# Mutating a minibinder against 1,4-dihydroxy-6-naphthoate synthase

The target is 1,4-dihydroxy-6-naphthoate synthase from Marininema halotolerans.

Target sequence: MIYDELYCKLFVDANIDFDQLVNIITKKTNGKKGFFGSITTNCCDMSLMTNDDYNCIKKHTKGKGSFLYFRYFLEIDPVESCAQATYIDEIGKLLQSLDSSGFRAVAACDFEEELPNQGFFL

Starting binder sequence: EIYIDEEDKEKIKPIRKKLRKFLRFLKKNGLIKNFDKILSDKEIAEKFGFNDKELKVAKDFWEKYIKNSPKSYSTDFPINDYRLKYLQ

Co-folded model of the target and the binder:
Amino acid sequence: MIYDELYCKLFVDANIDFDQLVNIITKKTNGKKGFFGSITTNCCDMSLMTNDDYNCIKKHTKGKGSFLYFRYFLEIDPVESCAQATYIDEIGKLLQSLDSSGFRAVAACDFEEELPNQGFFL
Amino acid sequence: EIYIDEEDKEKIKPIRKKLRKFLRFLKKNGLIKNFDKILSDKEIAEKFGFNDKELKVAKDFWEKYIKNSPKSYSTDFPINDYRLKYLQ
């Protein structure tokens, strides 16, 4: 129920470029865009990263780890003093919003069980 | 893959967020190999919120687990290694 580590690595498979994805996530989260893919919401401090492990073949392989080869990931930490439940809820809503736009997304974190579909939106 | 001693995990816990932010900064600027040099700049260390005790912890951890890692990857790898959970 209480987690020691609230860091979340949210993988996103999108064929659009980095800046386009930043703009989409900023809009979906009603966030504030910063420099170099930084996005801040009331509860989430996010940074979009290109995934150096991106592999357009391995991202389609069978098995639970295919998402590790997606093109992008967000590194997400809670904003200071944000309640844990609100932070987790915002990540769950982001996953659902990305899914509704046709992006595959998977949240790797210690609180997967609190997330819709346990964080897996393939 | 690299296992982190439990003692070292406990040492790094208080600064995990700061360390991730600093590693992210280095990765985005292509400066990962310059970790020690850049964190030795007092203005930069202060910007990221490291005090002298935390600096020593961060540098010792980098030297032991990050410096010689064969990876151009996730800034969270040695701190939160989610790959082991999903690739096994």
């Amino acid at each position: 129920m209480i987690y020691d580590e609230l860091y979340c690595k949210l993988f996103v498979d999108a064929n659009i470029d980095f800046d386009q994805l930043v703009n989409i996530i900023t809009k979906k989260t009603n966030g504030k865009k910063g420099f170099f893919g930084s996005i801040t919401t009331n509860c989430c401090d996010m940074s979009l990263m290109t995934n150096d492990d991106y592999n357009c073949i391995k991202k389609h392989t069978k098995g639970k780890g295919s998402f590790l080869y997606f093109r992008y990931f967000l590194e997400i930490d809670p904003v200071e003093s944000c309640a844990q439940a609100t932070y987790i809820d915002e990540i769950g809503k982001l996953l659902q919003s990305l899914d509704s736009s046709g992006f595959r997304a998977v949240a790797a974190c210690d609180f997967e069980e609190e997330l819709p579909n346990q964080g897996f939106f393939l | 893959e690299i296992y982190i001693d439990e003692e070292d995990k406990e040492k790094i816990k208080p600064i995990r967020k700061k360390l991730r932010k600093f590693l992210r900064f280095l990765k985005k600027n292509g400066l990962i190999k310059n970790f020690d040099k850049i964190l030795s700049d007092k203005e930069i260390a202060e910007k990221f919120g490291f005090n002298d005790k935390e600096l020593k912890v961060a540098k010792d951890f980098w030297e032991k687990y990050i410096k010689n890692s064969p990876k151009s990857y996730s800034t969270d790898f040695p701190i939160n290694d989610y790959r082991l959970k999903y690739l096994q």

Every structure and outcome here is computed, so "higher" and "lower" describe predictions, not measured affinities.

## Round 1: Arg20 to Lys

Changing the binder's Arg20 to Lys makes predicted affinity much lower. From helix 2, the arginine forms salt bridges with target Glu5 and Asp77 and rests against target Tyr7, while the mutant cannot be placed reliably on the target. Lysine keeps the charge, but it probably cannot span two carboxylates the way arginine's broad guanidinium group does.

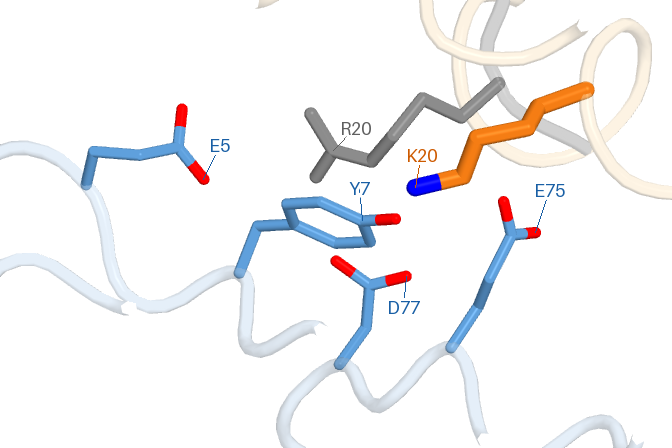
Arg20 to Lys beside target Glu5, Tyr7 and Asp77, with the old side chain gray, the new one orange and target residues blue. In every panel, a dashed line is a polar contact in that particular model; only those that persist from model to model count as bonds in the text.

## Round 2: Arg24 to Ile

With Ile replacing the binder's Arg24, predicted affinity is again much lower. One helical turn beyond Arg20, this arginine lies against target Ser47, Met49 and Glu75 and pairs with the charge of Glu75. No dependable complex emerges for the mutant. A short, uncharged isoleucine likely leaves that carboxylate without its partner.

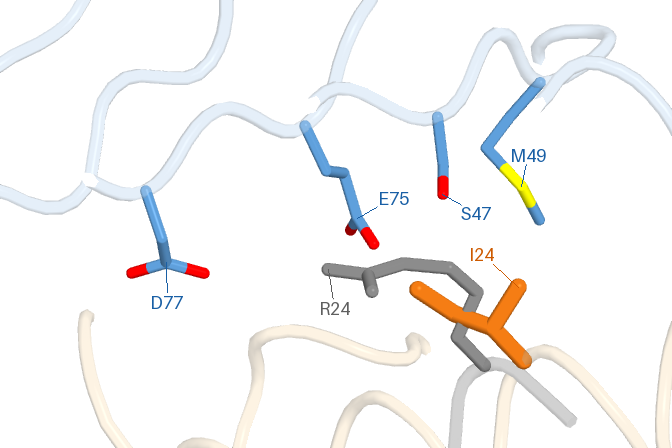
Arg24 to Ile near target Ser47, Met49, Glu75 and Asp77.

## Round 3: Tyr86 to Asn

Predicted affinity is far lower when the binder's Tyr86 becomes Asn. In helix 7, the tyrosine nestles against target Lys64, Phe67 and Phe120 and hydrogen-bonds to target Glu112. The mutant's placement is uncertain, but asparagine seems too small and polar to cover this partly aromatic patch. The starting design remains the baseline.

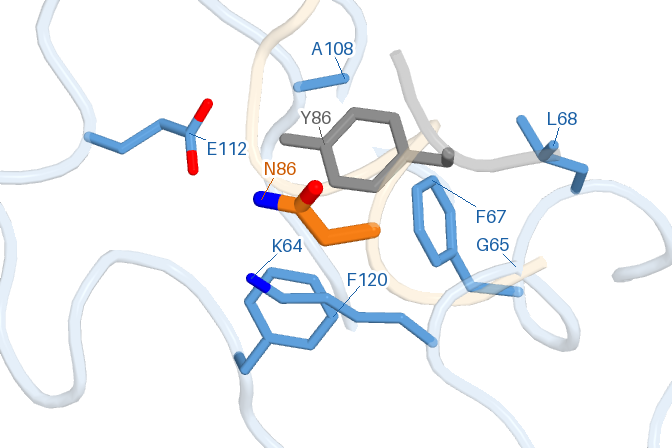
Tyr86 to Asn with target Lys64, Phe67, Glu112 and Phe120.

## Round 4: Pro78 to Phe and Asp81 to Asn

Together, Pro78 to Phe and Asp81 to Asn give a higher predicted affinity, and this design becomes the baseline. Neither original binder residue touches the target consistently. The new Phe78 in helix 6 only grazes target Glu5, and Asn81 in helix 7 has no lasting contact in this model.

The gains appear elsewhere. Binder Arg16 hydrogen-bonds to the backbone of target Asp4, and binder Thr75 to target Tyr7. Binder Arg24 adds a salt bridge to target Asp77 while leaving Met49. Removing a negative charge near target Asp110 may help, as may freeing the backbone from proline, but the two effects cannot be separated.

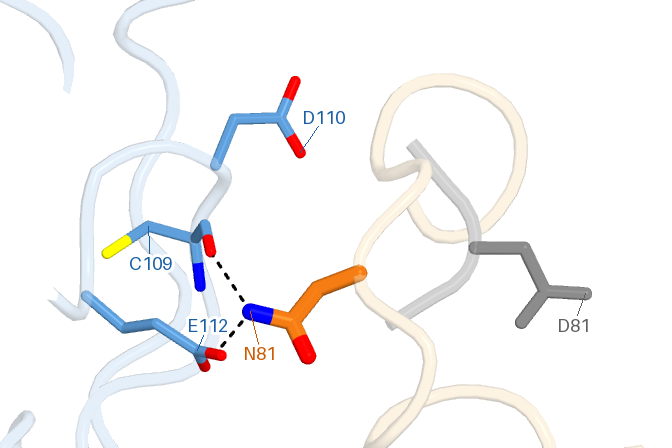
Asp81 to Asn near target Cys109, Asp110 and Glu112.

## Round 5: Lys13 to Arg and Tyr73 to Arg

Mutating both Lys13 and Tyr73 to Arg yields a higher predicted affinity, so both join the baseline. In binder helix 1, Arg13 keeps the salt bridge that lysine makes with target Asp4. In a binder loop, Arg73 reaches target Asp53 for a new salt bridge, where tyrosine has no regular partner. Binder Leu87 slips off target Leu68. The added charge pair is a plausible reason for the gain, though neither mutation is tested alone.

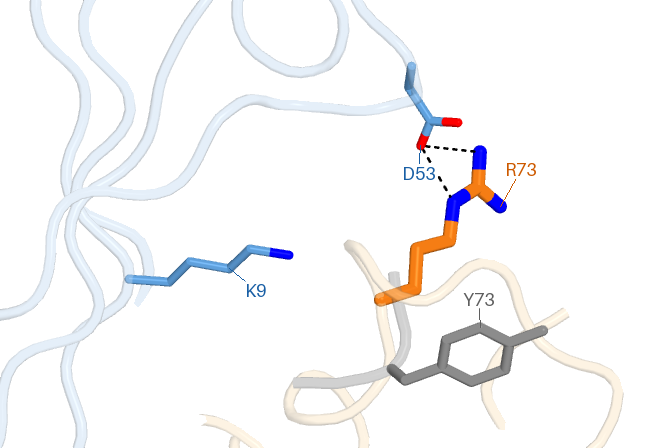
Tyr73 to Arg near target Lys9 and Asp53.

## Round 6: Ile79 to Leu

Swapping the binder's Ile79 for Leu leaves predicted affinity much lower. From the loop between helices 6 and 7, isoleucine fits against target Tyr7, Ala108 and Cys109, whereas leucine retains only Tyr7. The neighbouring binder Asn80 also loses its backbone hydrogen bond to target Asp110.

A new salt bridge from binder Lys21 to target Asp45 and the return of binder Leu87 to target Leu68 do not compensate. Both isomers are hydrophobic, so the difference probably lies in shape, with isoleucine branching closer to the backbone.

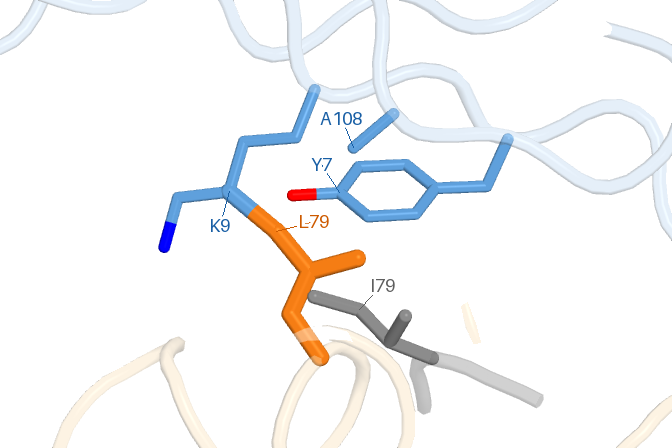
Ile79 to Leu against target Tyr7, Lys9 and Ala108.

## Round 7: Arg13 to His and Ile79 to Met

For Arg13 to His with Ile79 to Met, predicted affinity is far lower. Binder His13 offers target Asp4 a hydrogen bond in place of a salt bridge, and binder Arg16 loses its own salt bridge to that residue. Binder Met79 keeps target Tyr7 and Ala108 but exchanges Cys109 for Lys9. Binder Lys27 also switches from target Glu75 to Asp52. Weaker charge pairing and a poorer fit at position 79 could each contribute.

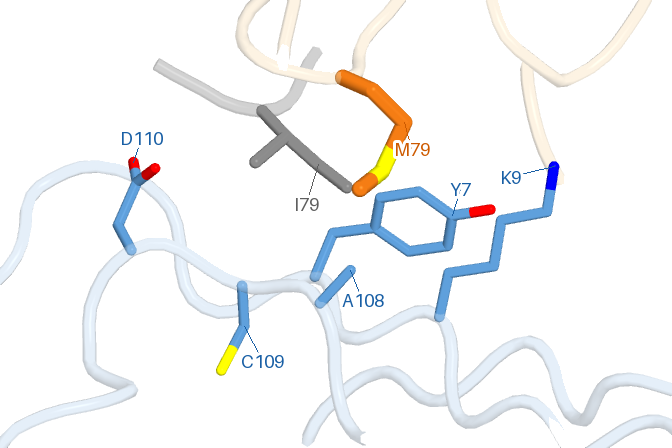
Ile79 to Met among target Tyr7, Lys9, Ala108 and Cys109.

## Round 8: Arg83 to Tyr and Leu84 to Phe

Introducing Tyr at Arg83 and Phe at Leu84 results in much lower predicted affinity. Neither of these binder helix 7 residues holds a consistent target contact in the baseline, and the mutant has no trustworthy docked structure, so contacts do not explain the drop. Two bulky rings might disturb how the helix sits.

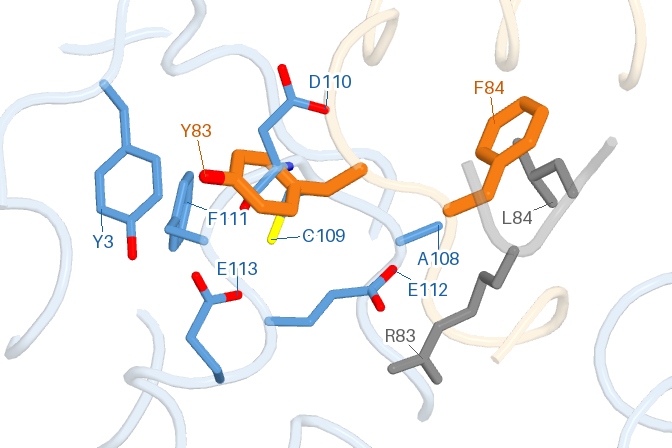
Arg83 to Tyr and Leu84 to Phe near target Ala108, Asp110, Phe111 and Glu112.

## Round 9: Ser72 to His and Phe78 to Leu

Predicted affinity ends up much lower with Ser72 to His and Phe78 to Leu. The binder's loop residue Ser72 tucks against target Asp52 and Phe73 and uses its backbone to hydrogen-bond to target Lys9. Binder Phe78 merely brushes target Glu5 and Tyr7. The mutant's position on the target is unresolved. Histidine may be too large for the serine's space, although a role for Leu78 cannot be excluded.

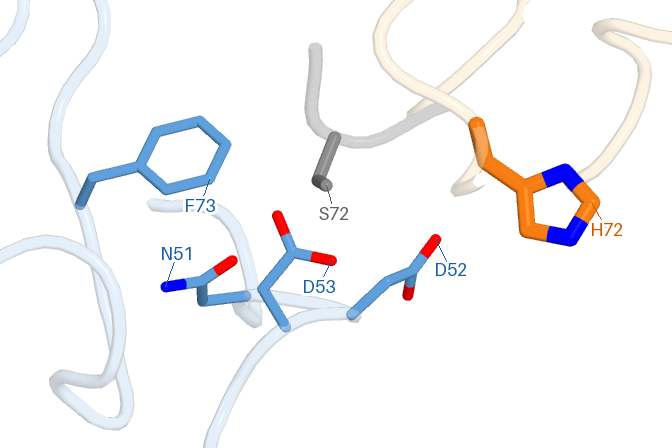
Ser72 to His beside target Asn51, Asp52, Asp53 and Phe73.

## Round 10: Thr75 to Phe and Asn81 to His

Combining Thr75 to Phe with Asn81 to His sends predicted affinity far lower. In helix 6, binder Thr75 sits against target Tyr7 and hydrogen-bonds to both Tyr7 and Glu75. By this baseline, binder Asn81 also touches target Asp110 and bonds to it through its own backbone. The mutant yields no reliable complex. Phenylalanine removes a hydroxyl and both replacements add bulk, so either could upset these close polar contacts.

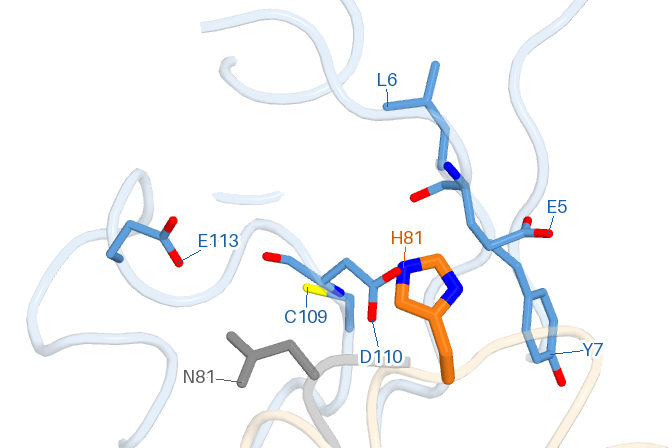
Asn81 to His near target Tyr7, Cys109 and Asp110.

## Round 11: Ser72 to Phe and Thr75 to Val

The pairing of Ser72 to Phe and Thr75 to Val also has much lower predicted affinity, with no convincing placement on the target. At binder position 72, a ring again replaces a small residue next to target Asp52. At binder position 75, valine mimics threonine's shape but cannot make its side-chain hydrogen bonds. Rounds 9 to 11 suggest that small polar residues suit this stretch, although none isolates a single position.

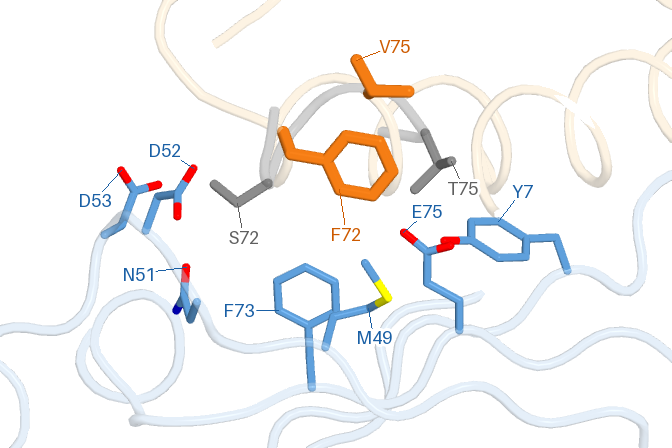
Ser72 to Phe and Thr75 to Val near target Tyr7, Asp52, Phe73 and Glu75.

## Round 12: Asn80 to Glu

Changing the binder's Asn80 to Glu produces a higher predicted affinity and a new baseline. At the start of helix 7, asparagine leans on target Asp110 and hydrogen-bonds to it through both side chain and backbone. Glutamate keeps only the backbone bond.

Elsewhere, binder Ser72 gains hydrogen bonds to the side chain and backbone of target Asp52, and binder Tyr82 picks up target Phe67, while binder Thr75 loses its bond to target Glu75. The local contacts do not explain the improvement. Glutamate often stabilizes the first turn of a helix, so the benefit may come through better seating of the binder.

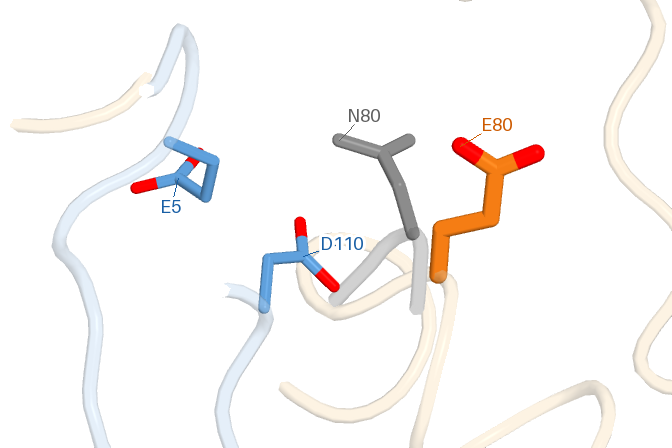
Asn80 to Glu near target Glu5 and Asp110.

## Round 13: Asn81 to Arg and Gln88 to Trp

With Asn81 to Arg and Gln88 to Trp, predicted affinity is much lower. Binder Asn81 now hydrogen-bonds to the backbone of target Cys109 and Asp110, while the binder's terminal Gln88 has no persistent contact. The mutant cannot be docked with confidence. A positive charge might seem attractive beside Asp110, but a long arginine may be unable to reproduce those short-range bonds. The tryptophan could also be responsible.

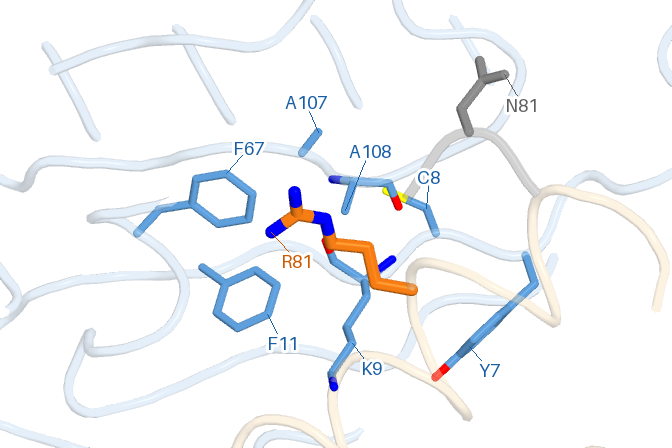
Asn81 to Arg with target Tyr7, Lys9, Phe11, Phe67 and Ala108.

## Round 14: Lys53 to Glu and Ile79 to Leu

Lys53 to Glu together with Ile79 to Leu gives lower predicted affinity. Binder position 53, in helix 5, stays out of regular contact with either side chain. As in round 6, binder Leu79 holds target Tyr7 but gives up Ala108 and Cys109. Binder Ser72 also trades its two newly gained bonds to target Asp52 for one to Asp53. The repeated packing loss points toward leucine, though the charge reversal may matter too.

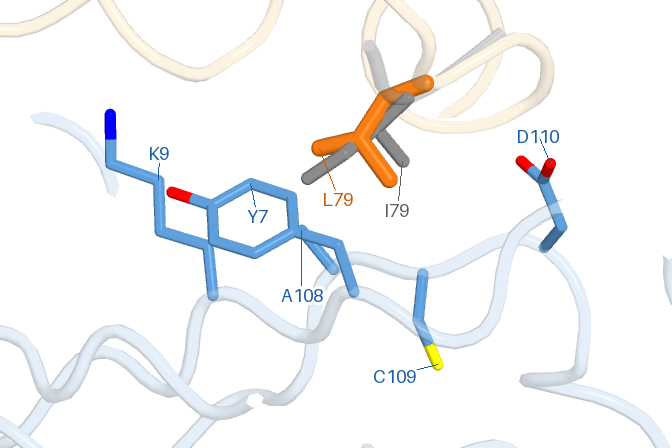
Ile79 to Leu near target Tyr7, Ala108, Cys109 and Asp110.

## Round 15: Arg83 to Pro

Putting Pro at the binder's Arg83 makes predicted affinity far lower. The arginine has no stable target contact to lose, and the mutant's placement is unreliable. Proline lacks a backbone NH and may distort helix 7, which carries the interface residues Asn81, Tyr82 and Tyr86. A change to this helix could underlie the round 8 result as well.

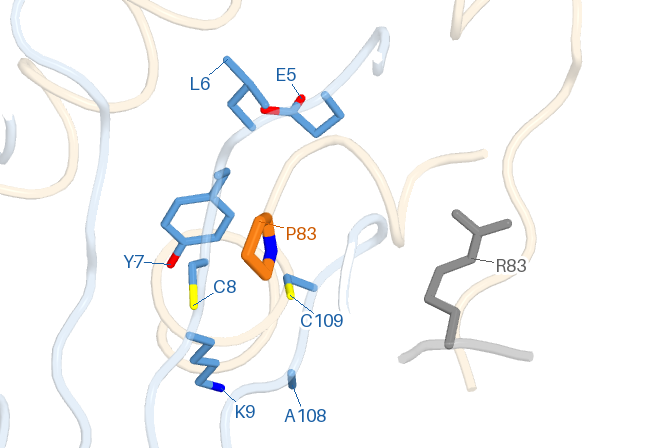
Arg83 to Pro near target Tyr7, Lys9, Ala108 and Cys109.

## Round 16: Arg24 to Ile and Lys28 to Val

Predicted affinity is much lower for Arg24 to Ile with Lys28 to Val, and no credible complex results. In the baseline, binder Arg24 forms salt bridges with target Glu75 and Asp77. Binder Lys28 lies along target Phe36 and Met49, hydrogen-bonding to Ser47 and to the backbone of Phe36 and Leu48. Short hydrophobic side chains cannot supply those polar links. Since Ile24 alone is already damaging in round 2, the separate cost of Val28 is unknown.

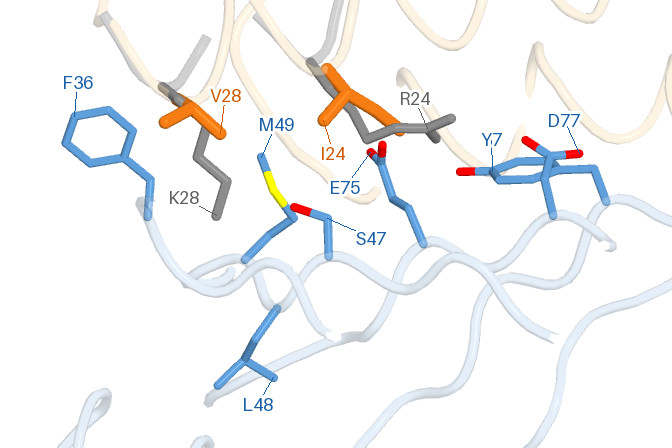
Arg24 to Ile and Lys28 to Val facing target Phe36, Ser47, Met49, Glu75 and Asp77.

## The final design

The best design is the round 12 baseline, carrying Lys13 to Arg, Tyr73 to Arg, Pro78 to Phe, Asn80 to Glu and Asp81 to Asn. Its predicted affinity is much higher than the starting binder's, and its interface is modelled with confidence.

Final binder sequence: EIYIDEEDKEKIRPIRKKLRKFLRFLKKNGLIKNFDKILSDKEIAEKFGFNDKELKVAKDFWEKYIKNSPKSRSTDFFIENYRLKYLQ

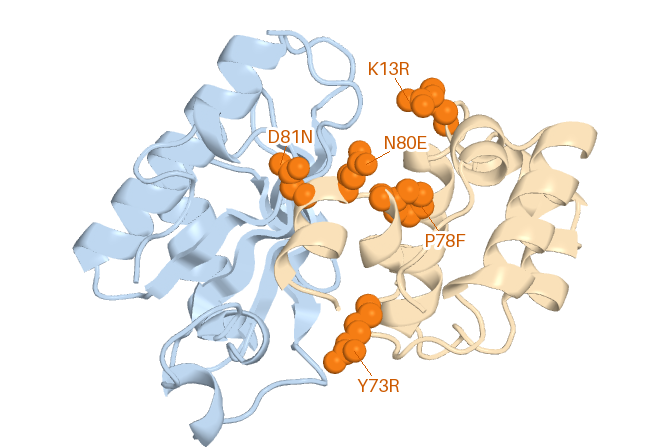
The final complex, with the target pale blue, the binder pale orange and side chains that differ from the start as orange spheres.

## What this target wants from a binder

The predictions favor long, positively charged side chains facing the target's Asp4, Glu5, Glu75 and Asp77. Binder Arg13, Arg16, Arg20, Arg24 and Lys27 supply them, with the clearest evidence for Arg20 and Arg24. Binder Arg73, Asp76 and Lys85 add salt bridges to target Asp53, Lys9 and Glu112, and binder Lys28 reaches the target's backbone.

For hydrophobic packing, the models prefer binder Ile79 against target Tyr7, Ala108 and Cys109, and binder Tyr86 against target Phe67 and Phe120. Binder Tyr82 covers target Phe11, Phe67 and Leu68, though it is never mutated. Compact polar residues appear to suit binder positions 72, 75 and 81, based on paired mutations, and Glu is preferred to Asn at 80.

The predictions argue against Lys at 20, Ile at 24, Leu at 79, a small polar residue at 86 and proline at 83. They also advise caution with added bulk between binder positions 72 and 84, even where the existing side chain makes no target contact.